The starting design is a 116-residue nanobody (VHH) that sits against helices and loops of its target, the HicA-like toxin of a bacterial HicAB toxin-antitoxin system.

Target sequence: MTIGANSDTMRHEQKIIEQMRGEPANVRFNDLFKVCETYFGTARQSGSSHAVFKMPWPGDPRVNIQNDHGKAKVYQVRQVLEAIDKLKERQS

Starting design: QLQLVESGGGLVQAGGSMRLSCAASGSISLLLMGWHRQAPGKQRELVAAIAVDITLYDDSVKGRFTISRDNTKNTVYLQMNSLKVEDTAVYYCAKGLGWLGEADYWGQGTQVTVSS

Modelled complex:
Amino acid sequence: MTIGANSDTMRHEQKIIEQMRGEPANVRFNDLFKVCETYFGTARQSGSSHAVFKMPWPGDPRVNIQNDHGKAKVYQVRQVLEAIDKLKERQS
Amino acid sequence: QLQLVESGGGLVQAGGSMRLSCAASGSISLLLMGWHRQAPGKQRELVAAIAVDITLYDDSVKGRFTISRDNTKNTVYLQMNSLKVEDTAVYYCAKGLGWLGEADYWGQGTQVTVSS
């Protein structure tokens, strides 16, 4: 019986977020996809080359991510971080 | 296959408080979870959602309802304070597809009745 299993999973997500902030050029697409699913829910569109996530605010409510030979694109990593920060601002 | 079981509903007077619980059959730590409600004759609507430490509330319940979760118990809660007759509905726990209210899995629901 493992009491810390949920903690370990969240630590992995936190590690990916730290990498996104410090080394955005080294972020793998699959890691970014997992972060997006955790924070934004199921992709609106998804495939091996890209995924689209809807946001809950007015205007242009999408975040796109693209697989560039296994890596995420730097500007999209930054857009994901901005969307996460915006979600946190909205809840207060 | 994730199973969700709601409990804690019942009859409460307006102004009162009630806490709903949703027990999940598996880990919810990476999931977007939500509470929805359906009043008689109305469509089911998203009331509150939680993913990681981010929460979102319908404007009609902001400041009165609080969604939370205990990942070690695989349980999501909805604390409902300052209840109004308008809050009367069947409340459903759901594993959400996103912040806009679509969902994959639903519980069977628990009735909340607020009397004046």

However plausible they look, the structures and binding effects described here are computed rather than measured. Numbering is sequential along each chain and follows no antibody scheme.

In CDR1, the binder's Leu30 rests on target Thr9 and Glu13. In CDR2, Val52 and Ile54 lie against target Tyr39 and its surroundings, while Thr55 hydrogen-bonds to target Gln91. In CDR3, Leu97 pairs backbones with target Thr42, Trp99 and Leu100 cover target Pro56, and Glu102 forms a salt bridge with target Arg44.

## Round 1: Val52 to Ala

For this binder, changing valine 52 to alanine is predicted to help binding, and the substitution is carried forward. Valine contacts target Met10, Thr38 and Tyr39, whereas alanine lets go of Thr38 and keeps the other two. The space may be slightly tight for a branched side chain.

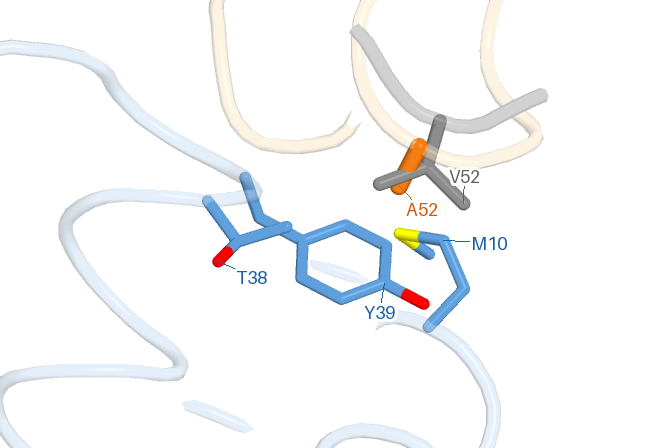
Valine 52 to alanine, with the old side chain in gray, the new one in orange, and target Met10, Thr38 and Tyr39 in blue. Throughout, dashed lines are the polar contacts of just the one model drawn; the description keeps to bonds found in a majority of the models.

## Round 2: Thr55 to Ala

The substitution is threonine 55 to alanine, and predicted binding weakens relative to the best design so far. Threonine hydrogen-bonds to target Gln91 through both backbone and side chain, and the alanine variant cannot be placed reliably. The hydroxyl probably helps anchor CDR2, and Thr55 stays.

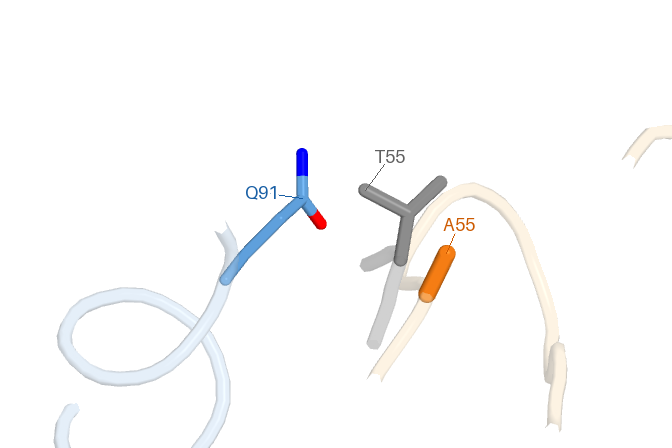
Threonine 55 to alanine, beside target Gln91.

## Round 3: Gly98 to Asp

Computed against the best design so far, glycine 98 to aspartate is positive for binding and is kept. This CDR3 glycine only grazes target Phe40 and Gly41, and aspartate is similarly light on Phe40 and Lys54. Attraction to the lysine's positive charge may contribute, although no salt bridge appears.

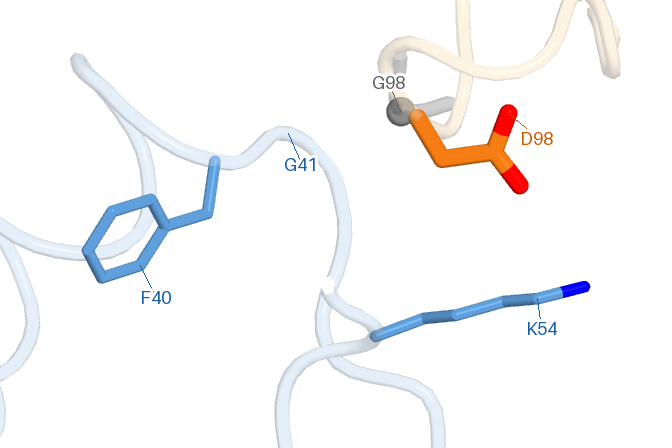
Glycine 98 to aspartate, near target Phe40, Gly41 and Lys54.

## Round 4: Leu32 to Glu

As a result of changing leucine 32 to glutamate, much predicted affinity is lost, so leucine stays. This CDR1 residue sits at the fringe of target Phe40 and Gly41, and with glutamate no dependable complex emerges. A charge may be costly to shield from water beside the aromatic ring.

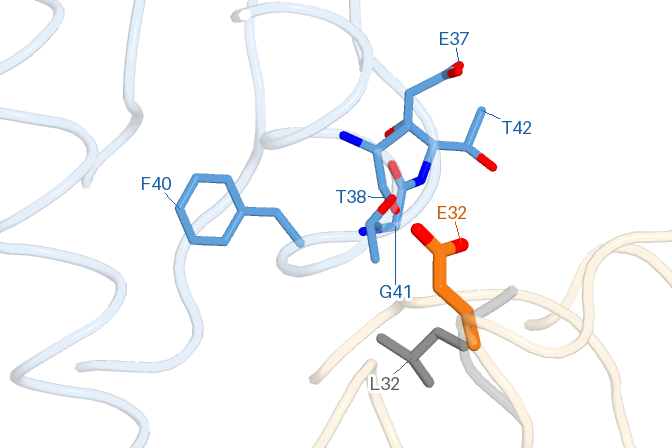
Leucine 32 to glutamate, overlaid on the earlier design's pose near target Glu37, Phe40 and Gly41.

## Round 5: Ala52 to Leu

The modelled consequence of alanine 52 to leucine is greatly weakened binding. In the best design so far, alanine rests on target Tyr39. Leucine adds target Thr38, but the binder's Lys95 loses its hydrogen bond to target Thr42. The bulk seems to disturb the fit elsewhere, and Ala52 remains.

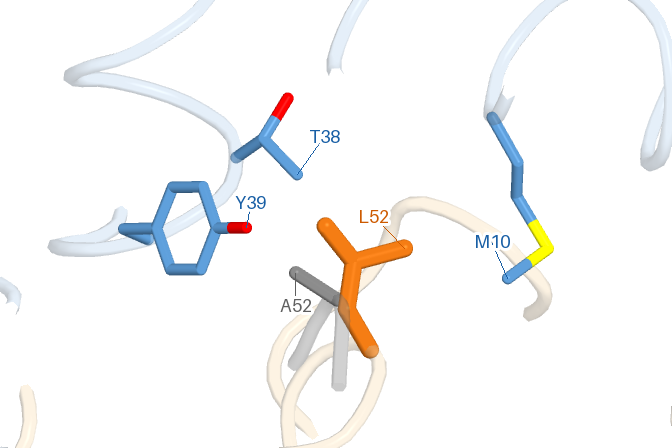
Alanine 52 to leucine, with target Met10, Thr38 and Tyr39.

## Round 6: Leu32 to Met

Leucine 32 to methionine is worth a look, because it hardly moves predicted binding. Methionine settles against target Phe40, which leucine only brushes, yet the closer contact brings no clear benefit. The position appears to tolerate another nonpolar side chain of similar size. Leu32 is retained.

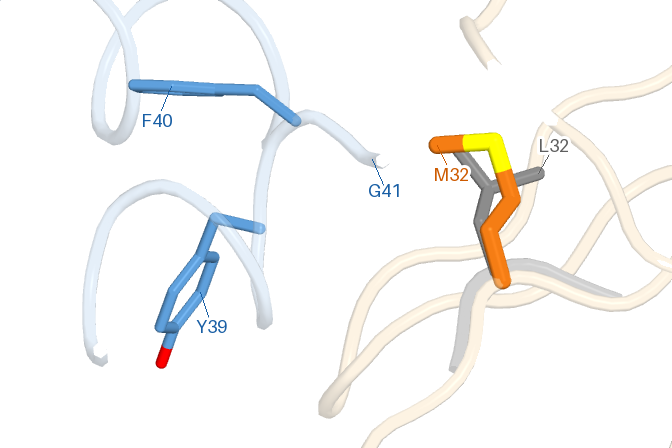
Leucine 32 to methionine, beside target Tyr39, Phe40 and Gly41.

## Round 7: Ile54 to Leu

For this binder, isoleucine 54 to leucine is expected to hinder binding. Both isomers contact target Tyr39, Leu87, Lys88 and Gln91, but with leucine the binder's neighbouring Asp53 loses its salt bridge to Lys88. Isoleucine stays, and its branching close to the backbone may help hold CDR2 in shape.

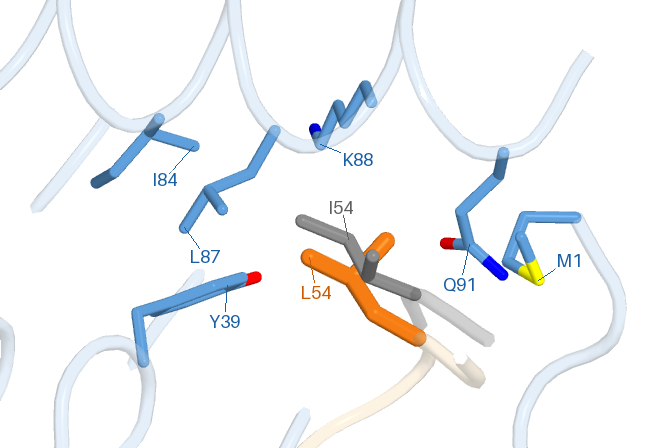
Isoleucine 54 to leucine, among target Tyr39, Leu87, Lys88 and Gln91.

## Round 8: Asp53 to Tyr

With aspartate 53 to tyrosine, the prediction is much weaker binding than in the best design so far. Aspartate pairs with target Lys88, while the tyrosine variant has no well-defined placement. Losing the charge is a likely cause, perhaps compounded by the large ring. Asp53 stays.

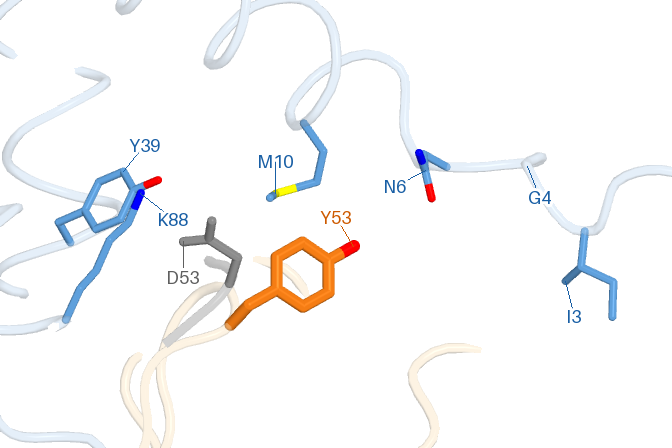
Aspartate 53 to tyrosine, near target Met10, Tyr39 and Lys88.

## Round 9: Ile54 to Gln

Computed against the best design so far, isoleucine 54 to glutamine is strongly negative for binding and is dropped. Isoleucine nestles among target Tyr39, Leu87, Lys88 and Gln91, but how the variant sits is uncertain. A polar amide probably suits the nonpolar parts of these residues poorly.

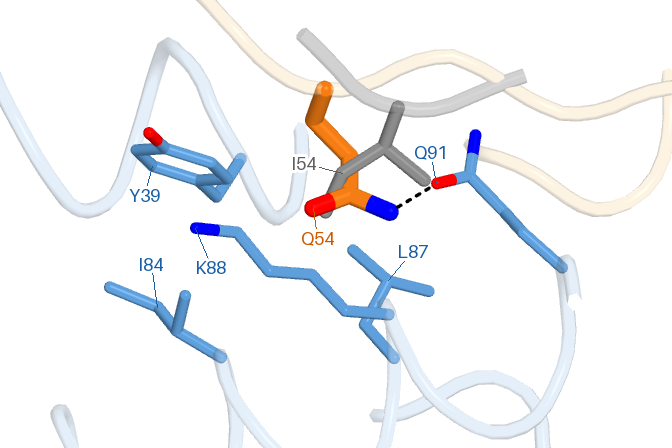
Isoleucine 54 to glutamine, with target Tyr39, Ile84, Leu87, Lys88 and Gln91.

## Round 10: Leu32 to Arg

Predicted affinity falls sharply as a result of changing leucine 32 to arginine. Leucine's light contact with target Phe40 and Gly41 gives way to a complex too uncertain to interpret. With both charges faring badly and methionine tolerated, the site seems to need a nonpolar residue. Leucine remains.

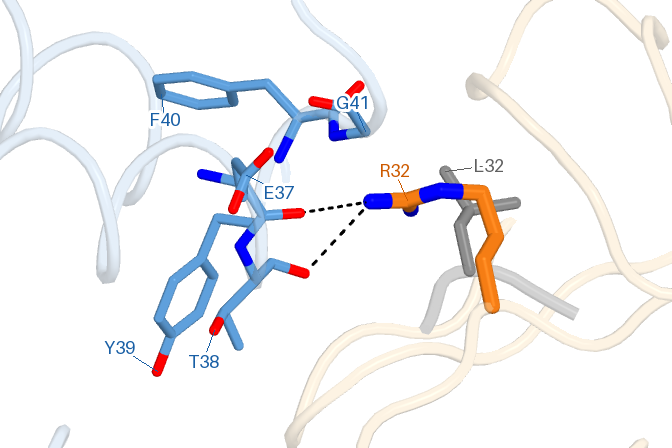
Leucine 32 to arginine, beside target Glu37, Phe40 and Gly41.

## Round 11: Leu100 to Tyr

The predicted consequence of leucine 100 to tyrosine is much weaker binding, so leucine stays in CDR3. Leucine lies on target Lys54 and Pro56. Tyrosine keeps Pro56 but trades Lys54 for Trp57, also hydrogen-bonding to that residue's backbone. Elsewhere, binder Leu30 and Asp53 gain contact with target Met10, and Asp53 hydrogen-bonds to target Tyr39. These gains do not explain the decline, though leaving Lys54 may matter.

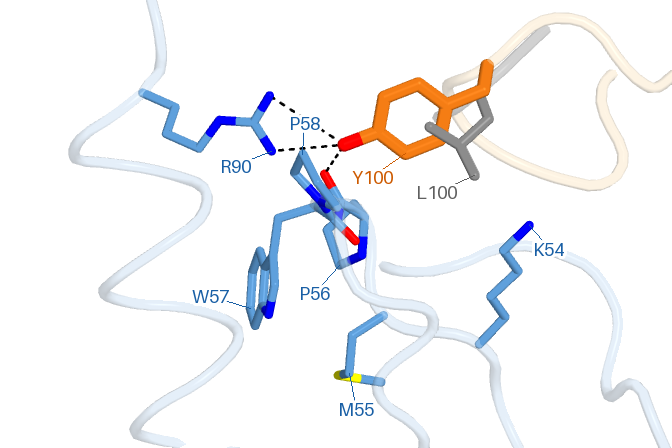
Leucine 100 to tyrosine, near target Lys54, Pro56 and Trp57.

## Round 12: Asp53 to Val

Aspartate 53 to valine deserves a look, because it severely impairs modelled binding. Valine cannot form the salt bridge to target Lys88, and the variant finds no convincing position on the target. Since valine is fairly small, lost polarity is a likelier explanation than bulk. Aspartate is retained.

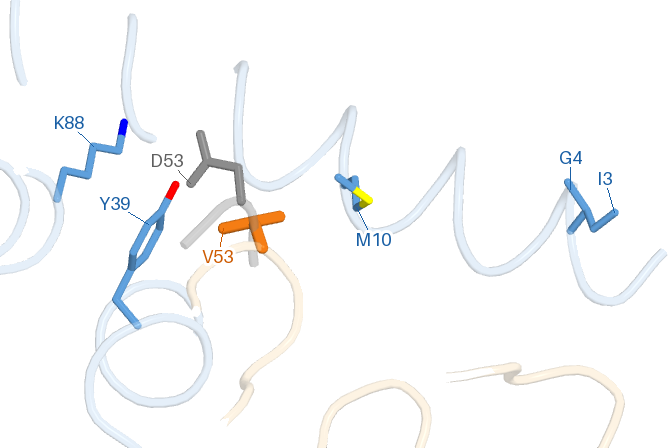
Aspartate 53 to valine, with target Met10, Tyr39 and Lys88.

## Round 13: Tyr57 to Phe

For this binder, tyrosine 57 to phenylalanine is predicted to be about neutral and is not carried forward. The CDR2 tyrosine just reaches target Ser92, and phenylalanine makes no lasting contact. Binder Asp53 gains a hydrogen bond to target Tyr39, while binder Leu30 leaves target Thr9. The Tyr57 hydroxyl apparently contributes little.

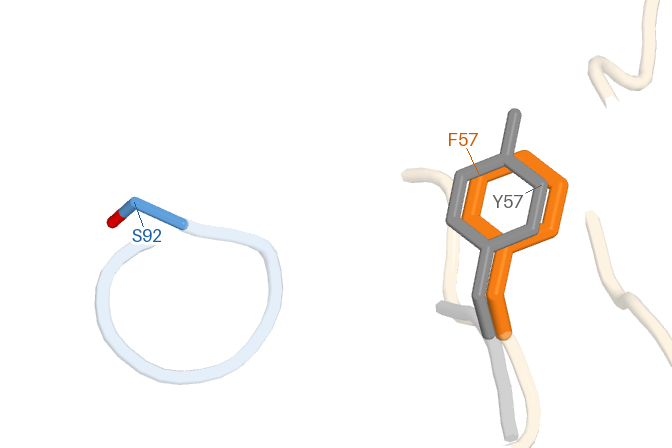
Tyrosine 57 to phenylalanine, beside target Ser92.

## Round 14: Gly96 to Ile

The substitution is glycine 96 to isoleucine, and predicted binding falls far below the best design so far. Neither residue consistently touches the target, so contacts do not explain the result. CDR3 may need glycine's small size or backbone freedom here, and Gly96 stays.

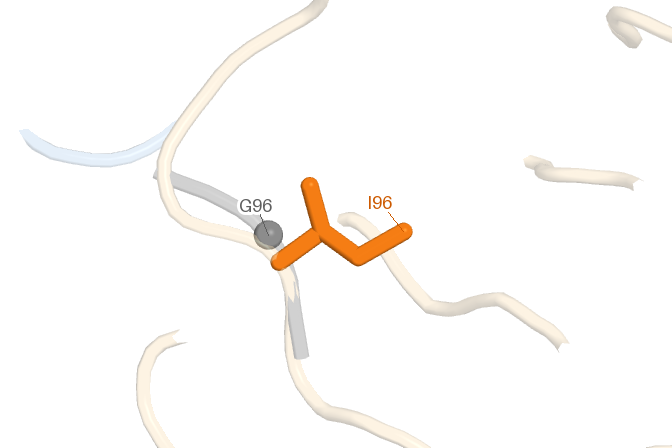
Glycine 96 to isoleucine, with no target residue close enough to draw.

## Round 15: Asp53 to Leu

Against the best design so far, the computed outcome of aspartate 53 to leucine is strongly negative for binding. Leucine roughly matches aspartate's shape but offers no charge to target Lys88, and the binder's placement becomes doubtful. This again points to the carboxylate, and Asp53 remains.

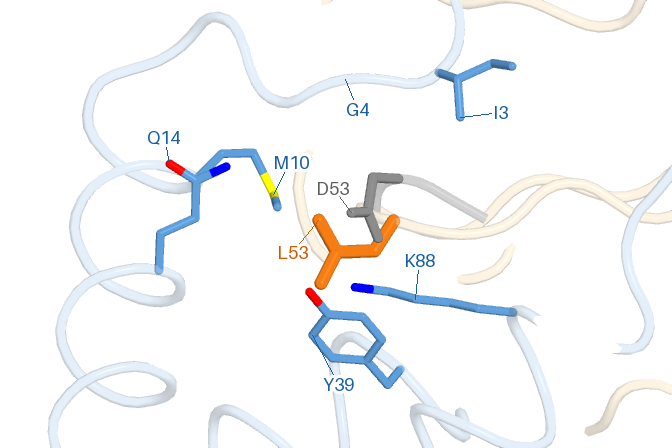
Aspartate 53 to leucine, overlaid on the earlier design's pose near target Met10, Tyr39 and Lys88.

## Round 16: Ala52 to Gly

As a result of changing alanine 52 to glycine, predicted affinity is lost. Alanine presses on target Tyr39, whereas glycine only skims Met10, Thr38 and Tyr39. Taken with valine and leucine, this suggests that one methyl group fills the space without crowding it. Alanine stays, even though binder Asp53 gains a hydrogen bond to Tyr39 in the variant.

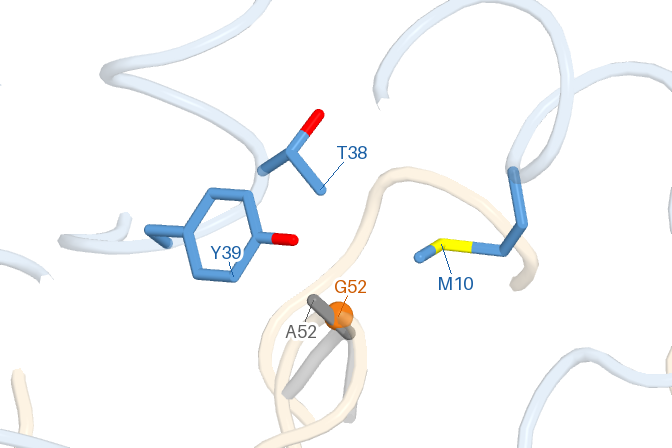
Alanine 52 to glycine, with target Met10, Thr38 and Tyr39.

## Round 17: Asp98 to Tyr

The expected consequence of aspartate 98 to tyrosine is greatly weakened binding, so aspartate is kept. It lies just within reach of target Phe40 and Lys54, while the tyrosine variant yields no trustworthy arrangement. The ring may be too large, and it removes a charge that could complement Lys54.

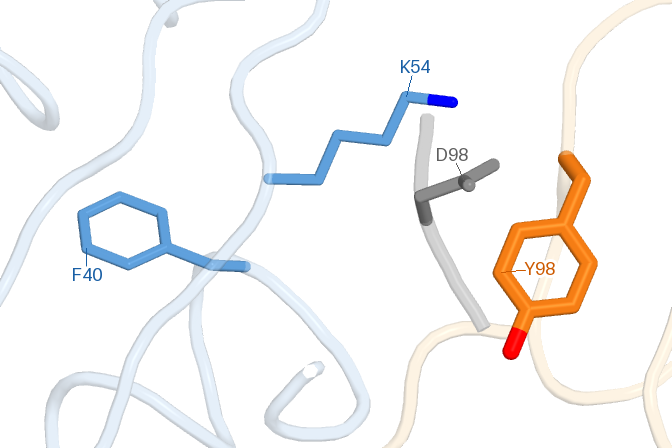
Aspartate 98 to tyrosine, overlaid on the earlier design's pose beside target Phe40 and Lys54.

## Round 18: Tyr57 to Arg

Tyrosine 57 to arginine is worth a look, because it improves predicted binding, and it is carried forward. Where tyrosine scarcely meets target Ser92, arginine lies against it and hydrogen-bonds to both its backbone and side chain. Binder Leu56 also gains contact with target Arg90 and Gln91. A long, flexible hydrogen-bond donor seems to suit this end of the target chain.

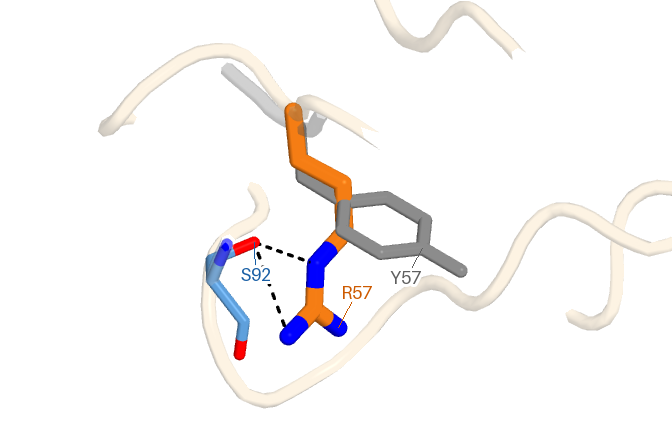
Tyrosine 57 to arginine, beside target Ser92.

## The best design and what the target wants

The best design overall combines valine 52 to alanine, glycine 98 to aspartate and tyrosine 57 to arginine. It ranks far above the start in predicted binding, with moderate confidence in its modelled interface.

Final design: QLQLVESGGGLVQAGGSMRLSCAASGSISLLLMGWHRQAPGKQRELVAAIAADITLRDDSVKGRFTISRDNTKNTVYLQMNSLKVEDTAVYYCAKGLDWLGEADYWGQGTQVTVSS

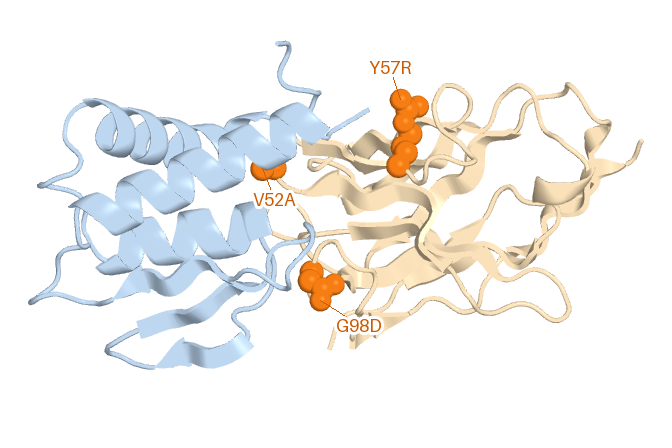
The whole final complex, with the target in pale blue, the binder in pale orange and side chains that differ from the start as orange spheres.

The predictions favor a closely fitted CDR2. Against target Tyr39, they prefer alanine at binder position 52 and isoleucine at 54, which also reaches target Leu87 and Lys88. Around these they favor specific polar partners: Asp53 for target Lys88 and Tyr39, Thr55 for target Gln91, and Arg57 for target Ser92. That serine ends the sequence shown and may be mobile, so its contacts deserve some caution.

In CDR3, the predictions favor glycine at 96, aspartate at 98, and leucine at 100 over target Lys54 and Pro56. Binder Lys95 and Leu97 hydrogen-bond to target Thr42, while Trp99 bonds to the backbone of target Tyr39 and rests on Pro56 and Leu87. These three binder residues, like Leu30 against target Thr9, support the modelled interface but are untested by substitution.

The predictions disfavor charge at binder position 32, where leucine or methionine serves, and a hydrophobic or aromatic replacement for Asp53. They also disfavor leucine or glutamine at 54, trimming Ala52 or Thr55, and the larger side chains tried at 52, 96, 98 and 100. Extra contacts alone are a poor guide on this target, since variants at 52 and 100 gain them while losing much of their predicted binding.